User: The target is a DUF3144 domain-containing protein from Chitinophaga.

Target sequence: MDETKYPRQYENPGNLLYDIKSLITELPLKFREIISHECAWSFATFYRKMRTSSNDKNTFSNLSNAEINMVFTVMDGIMDDFVREYEEYKTDTQKNILEMD

Starting nanobody, numbered sequentially: QVQLVESGGSLVQPGGSLRLSCAASGRGFDIYTIGWFRQAPGKEREFVAAINSNGRRTNYADSAKGRFTLSRDNTKNTVYLQMNSLKPDDTAVYYCAASFLFGVPAAESDYYYWGQGTQVTVSS

Modelled complex:
Amino acid sequence: MDETKYPRQYENPGNLLYDIKSLITELPLKFREIISHECAWSFATFYRKMRTSSNDKNTFSNLSNAEINMVFTVMDGIMDDFVREYEEYKTDTQKNILEMD
Amino acid sequence: QVQLVESGGSLVQPGGSLRLSCAASGRGFDIYTIGWFRQAPGKEREFVAAINSNGRRTNYADSAKGRFTLSRDNTKNTVYLQMNSLKPDDTAVYYCAASFLFGVPAAESDYYYWGQGTQVTVSS
Repeated sequence: MDETKYPRQYENPGNLLYDIKSLITELPLKFREIISHECAWSFATFYRKMRTSSNDKNTFSNLSNAEINMVFTVMDGIMDDFVREYEEYKTDTQKNILEMD
Repeated sequence: QVQLVESGGSLVQPGGSLRLSCAASGRGFDIYTIGWFRQAPGKEREFVAAINSNGRRTNYADSAKGRFTLSRDNTKNTVYLQMNSLKPDDTAVYYCAASFLFGVPAAESDYYYWGQGTQVTVSS
């Protein structure tokens, strides 16, 4: 049986540090993507709303109460999803260690 | 936002093979889980397979296990679905879809962006 009949493995062999770093690294990108999707913002709008005025005192001045609630709702969802994926990864890794020949 | 285009659907004989492609344009392809779904005439759309953002996790429906293989090439912003040992029951429109979730979900409600579909016909 040649390689074309089985799934090709990932470009790198399994690597615990790489996989954990990859999960963590996706958090800020997912935050931006999901907030922008839920609020119907362009990326330009997202970054504009992160920018404070000349006095830098009130980052909330650019968000409505509904938008503030959406940010927390989205962030809660991201963290629940992250923990779920991390726990599945940990469980699969532990099973693989026990099954090593 | 990401835009998805499927290609590669055609007519094949039972036992044959076919490779579908899901090409993405727009930003952020490398953070999305990509799923394949299919819909036969008169049936509900069903999950086929999904692959996570870095390609290291996959999920296959029971009907696809052992016959279908996902891979992704983030340098080409493309996911491939290799379908072997095709059966008439595999006849459907195949859709690729993208999800923000970390995992490889099977529920279509977890997928936010959808392609227009490509027809696969397996004729006995």

Model: All structures and binding outcomes here are computed predictions, not measurements.

User: Is the nanobody variant with S53K and F102A predicted to bind more strongly?

Model: No, it appears to bind far more weakly. Binder S53 hydrogen-bonds to target E26, while F102 in CDR3 nestles among target L23, L27, K30 and F82. The variant has no reliable pose. Losing that buried ring is a plausible cause, but the lysine may contribute.

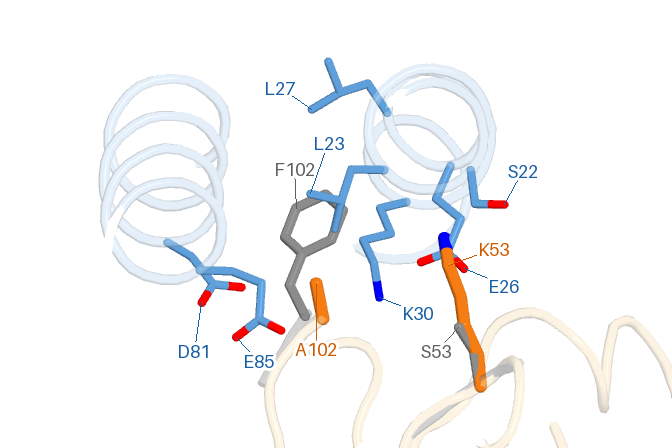
F102A and S53K laid onto the earlier pose near target L23, E26 and K30, with old side chains gray, new ones orange and target residues blue. Here and below, any dashes link polar atoms that lie close in one sampled model; some don't hold up in repeat predictions, and the text doesn't count them.

User: Do S53A and R56W undermine what the incumbent does well?

Model: No, the variant is predicted to keep pace. In CDR2, it gives up the hydrogen bond to target E26 and the salt bridge to target D19. The pose shifts and the tryptophan lies against target E88 and Y89, perhaps compensating. The starting design stays.

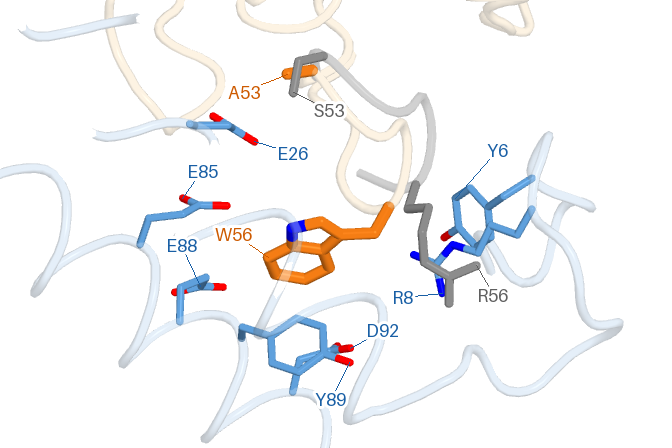
R56W and S53A with target E26, E88 and Y89.

User: Should P105N, A106L and Y112N be avoided?

Model: Not necessarily; together they are predicted to be neutral. None of these CDR3 positions has a steady contact beforehand, and N105 and L106 only graze target E88 and R84. Binder R57 gains a salt bridge to target D92, but nothing is carried forward.

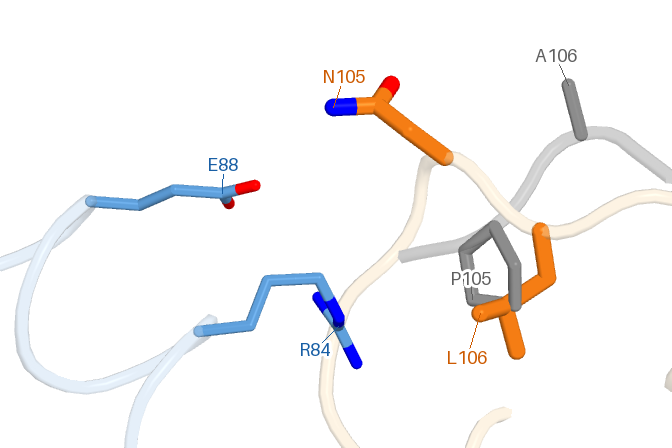
P105N and A106L with target R84 and E88.

User: If we make S53D, F100M, L101F and Y113D, do we lose affinity?

Model: Yes, predicted affinity falls sharply. Binder F100 and L101 normally rest against target I34 and D81, respectively, but the variant finds no dependable placement. An aspartate beside target E26 could be repelled, though four simultaneous substitutions obscure the cause.

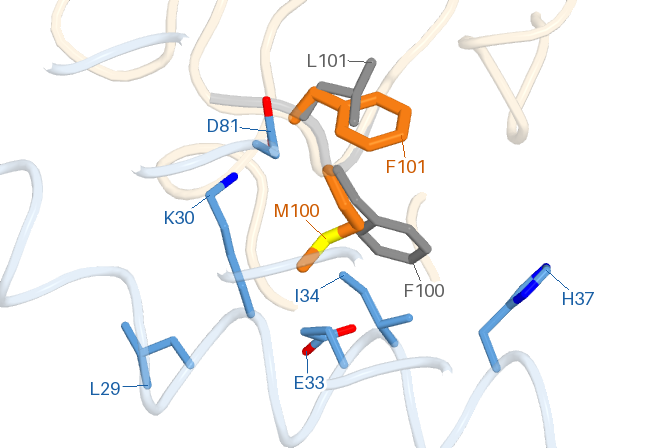
F100M and L101F laid onto the earlier pose near target I34, H37 and D81.

User: Explain briefly how N52R, R56W and A106P change binding.

Model: They boost predicted binding, giving a new incumbent. Binder N52 has no steady partner, whereas R52 forms salt bridges with target E26 and E85. W56 trades arginine's salt bridge for contact with target D19, L23 and Y89 and a hydrogen bond to E85. P106 makes no lasting contact. Since R56W also appears in a neutral variant, R52's charge pairing is the likeliest explanation, though it is not isolated.

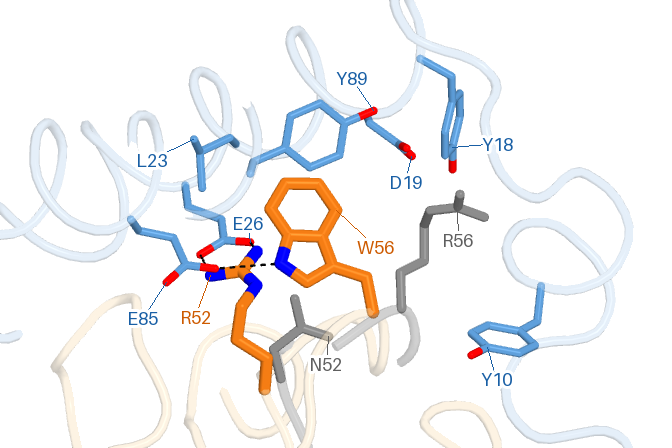
R56W and N52R with target L23, E26, E85 and Y89.

User: Is the variant with R52S, W56R, V104T and P106L predicted to bind more strongly?

Model: No, it appears to bind more weakly. S52 loses both salt bridges, and R56 recovers the one to target D19 but leaves L23 and Y89. Binder positions 104 and 106 remain out of contact, so the CDR2 losses probably explain it. The incumbent stays.

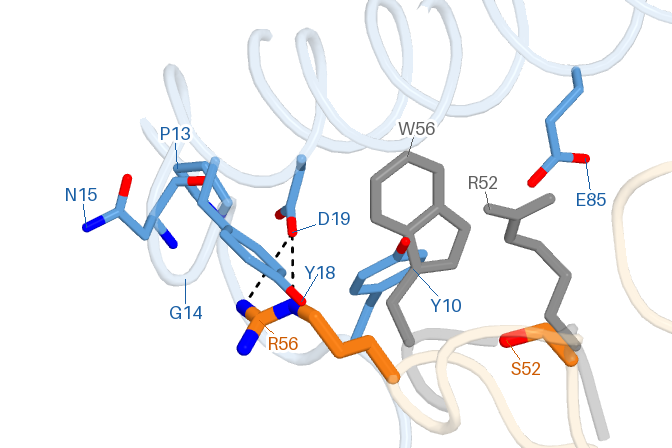
W56R and R52S with target Y18, D19 and E85.

User: Do S53A and L101R undermine the incumbent?

Model: No, they are predicted to build on it, and both are carried forward. A53 surrenders the hydrogen bond to target E26, which binder I31 now contacts. R101 keeps leucine's contact with target D81, adding a salt bridge to it and a backbone hydrogen bond to K30. These gains may outweigh having target R84's like charge nearby.

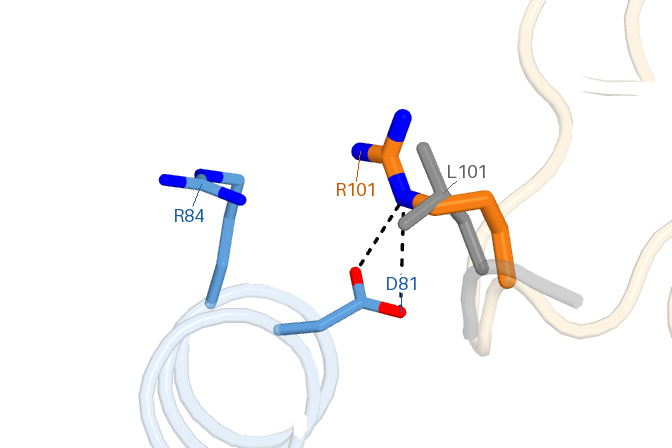
L101R with target D81 and R84.

User: Should G55N and Y112K be avoided?

Model: As a pair, yes: predicted binding drops steeply. Binder G55 has no steady contact, while Y112 leans on target H37. No trustworthy pose emerges for the variant. Glycine may permit a CDR2 turn that other residues disturb, but the lysine could also be responsible.

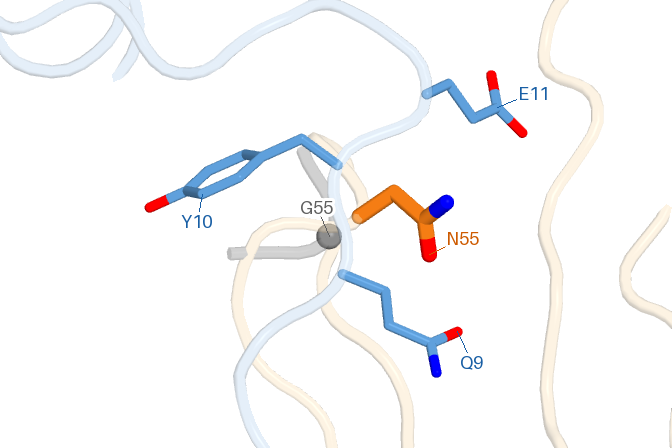
G55N with target Q9, Y10 and E11.

User: If we make R52M, G55F and W56F, do we lose affinity?

Model: Yes, modelled affinity falls a long way. M52 touches target E85 but cannot form salt bridges. F55 takes over contact with target D19 and Y89, while F56 moves to Y10 and lacks tryptophan's hydrogen bond to E85. The added hydrophobic bulk apparently cannot replace those polar links.

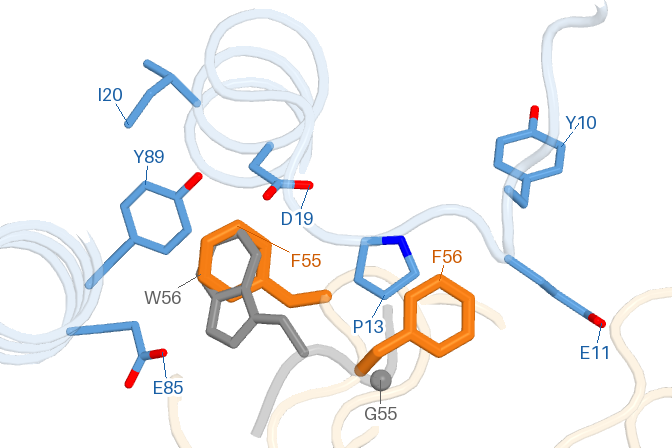
W56F and G55F with target Y10, D19, E85 and Y89.

User: How do G103P and Y112H change binding?

Model: They severely erode predicted binding. P103 loses glycine's faint contact with target D81 and E85, and H112 only brushes target H37. In the shifted pose, binder I31 loses its backbone hydrogen bond to target K30, and binder R52 approaches that like charge. Proline may distort the loop beside F102.

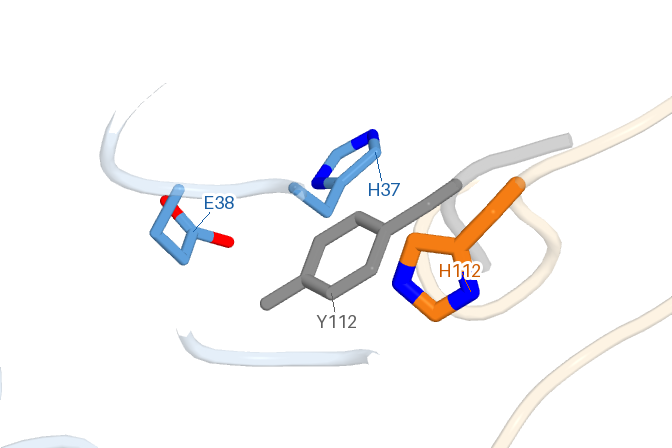
Y112H with target H37 and E38.

User: Is the G55I and R101N variant predicted to bind more strongly?

Model: No, it appears much weaker. N101 still touches target D81 but loses the salt bridge and the backbone bond to K30. I55 occupies target D19, L23 and Y89, while binder W56 loses its hydrogen bond to target E85. As with F55, a bulky neighbour seems to displace residue 56.

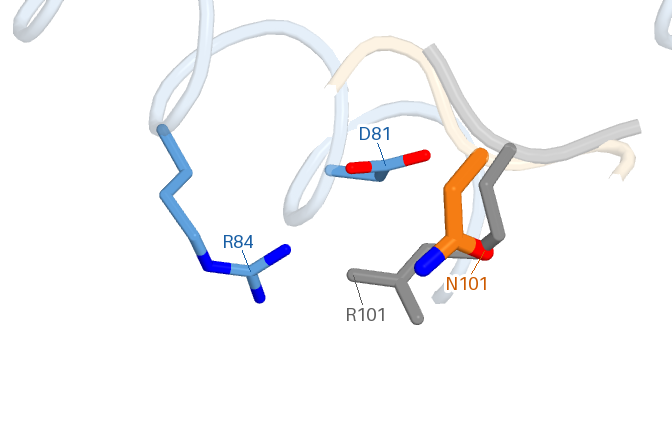
R101N with target D81 and R84.

User: Do G28D, F100I, R101L and Y112N undermine the incumbent?

Model: No, they improve on it in the predictions, and this becomes the incumbent. In CDR1, D28 adds a salt bridge to target R32 where glycine had no partner. I100 keeps contact with target E33 and I34, exchanging H37 for K30, and N112 also leaves H37. L101 gives up the salt bridge to target D81 but keeps the backbone bond to K30 and removes the like charge near R84. Better charge matching may explain the gain, though no substitution earns sole credit.

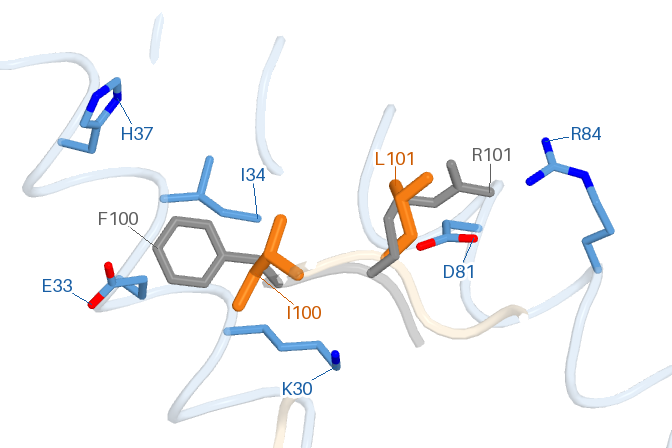
F100I and R101L with target K30, I34, D81 and R84.

User: Should W56H and F102W be avoided?

Model: Together, yes; predicted binding drops. H56 leaves target E85, E88, Y89 and D92 for Y18 and D19. W102 keeps phenylalanine's contacts and adds target L23, I78 and a hydrogen bond to E26. Either those additions fail to offset the loss at 56, or the larger ring fits less comfortably. The incumbent stays.

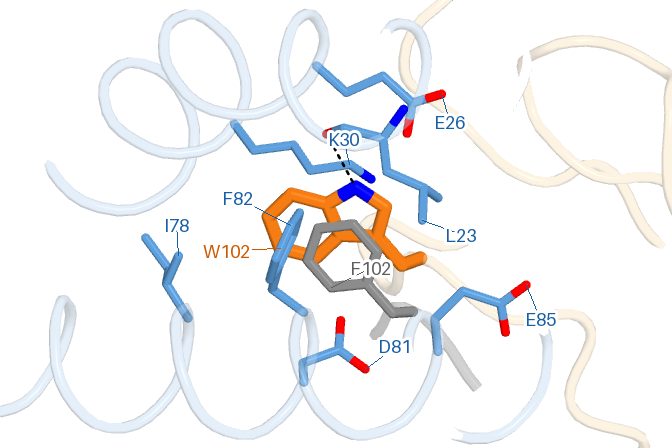
F102W with target L23, E26, I78 and F82.

User: If we make N54D, I100M, L101Y and Y113G, do we lose affinity?

Model: Yes, computed affinity falls heavily. Binder N54 and Y113 hydrogen-bond to target S22 and E33, respectively, in the incumbent, but the variant cannot be placed with confidence. D54 would sit near acidic target D19 and E26. Methionine at 100 with an aromatic at 101 also recurs from an earlier failure, so the cause is unclear.

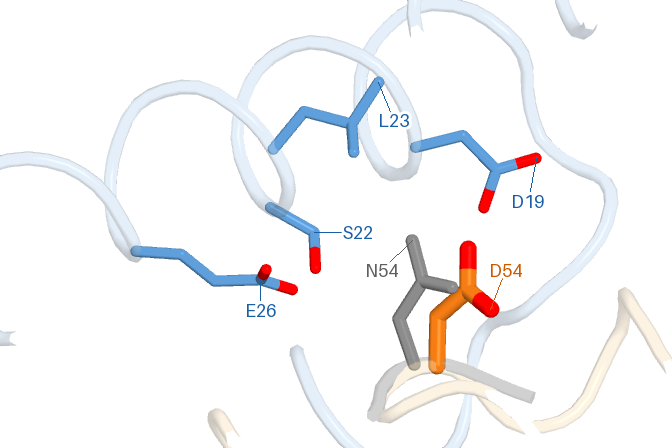
N54D laid onto the earlier pose near target D19, S22 and E26.

User: What do D30S, W56Y, G103S and Y113G do to binding?

Model: They leave predicted binding about as is, so the incumbent stays. Y56 preserves the hydrogen bond to target E85 and contact with Y89. S30 makes no steady contact, and S103 only skims the target, as glycine does. G113 loses the bond to target E33, and binder R52 loses its salt bridge to target E85, perhaps offset by new ones from binder R57 to target E88 and D92.

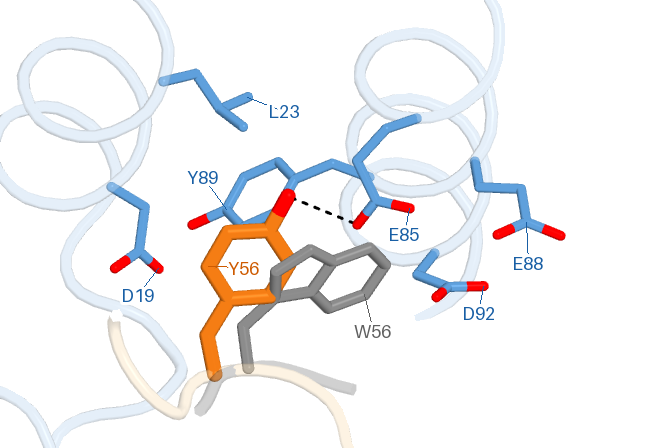
W56Y with target D19, L23, E85 and Y89.

User: Is the R52F and W56Y variant predicted to bind more strongly?

Model: No, it appears far weaker. F52 touches target L23 but forfeits the salt bridges to E26 and E85, while Y56 still hydrogen-bonds to E85. Since tyrosine is tolerated in the previous variant, losing the arginine is the likelier cause.

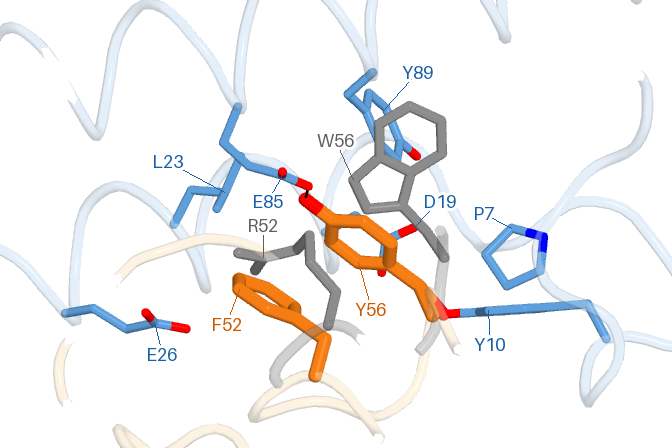
W56Y and R52F with target L23, E26, E85 and Y89.

User: Which design is best overall?

Model: The incumbent carrying G28D, N52R, S53A, R56W, F100I, A106P and Y112N, with leucine restored at 101. It has a confidently modelled interface and is predicted to bind far better than the start.

Final sequence: QVQLVESGGSLVQPGGSLRLSCAASGRDFDIYTIGWFRQAPGKEREFVAAIRANGWRTNYADSAKGRFTLSRDNTKNTVYLQMNSLKPDDTAVYYCAASILFGVPPAESDYNYWGQGTQVTVSS

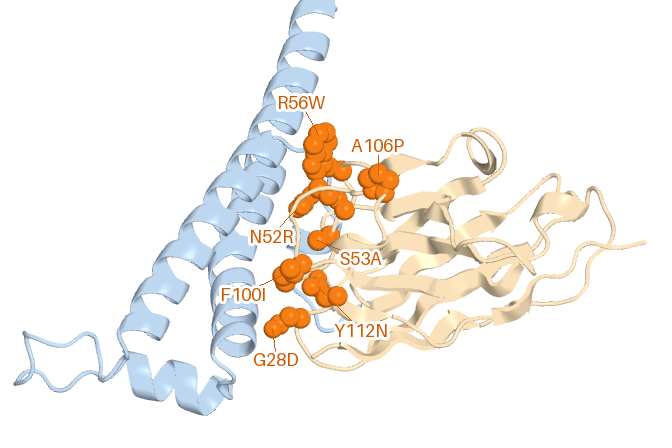
The final complex, with the target pale blue, the binder pale orange and side chains that differ from the start as orange spheres.

User: What does this target want from a binder?

Model: The predictions favor arginines at binder 52 and 57 facing the target's acidic E26, E85 and E88, and an aspartate at 28 opposite target R32. Binder 56 suits tryptophan or tyrosine, which can lie against target Y89 and hydrogen-bond to E85. Phenylalanine at 102 fills the site lined by target L27, K30 and F82. Isoleucine at 100 and leucine at 101 add nonpolar contact, while their backbones and that of binder I31 hold target K30.

The predictions disfavor replacing binder R52, G55 or F102, putting acids at 53 or 54, and proline at 103. These substitutions all come in combinations, so their individual effects remain inferences.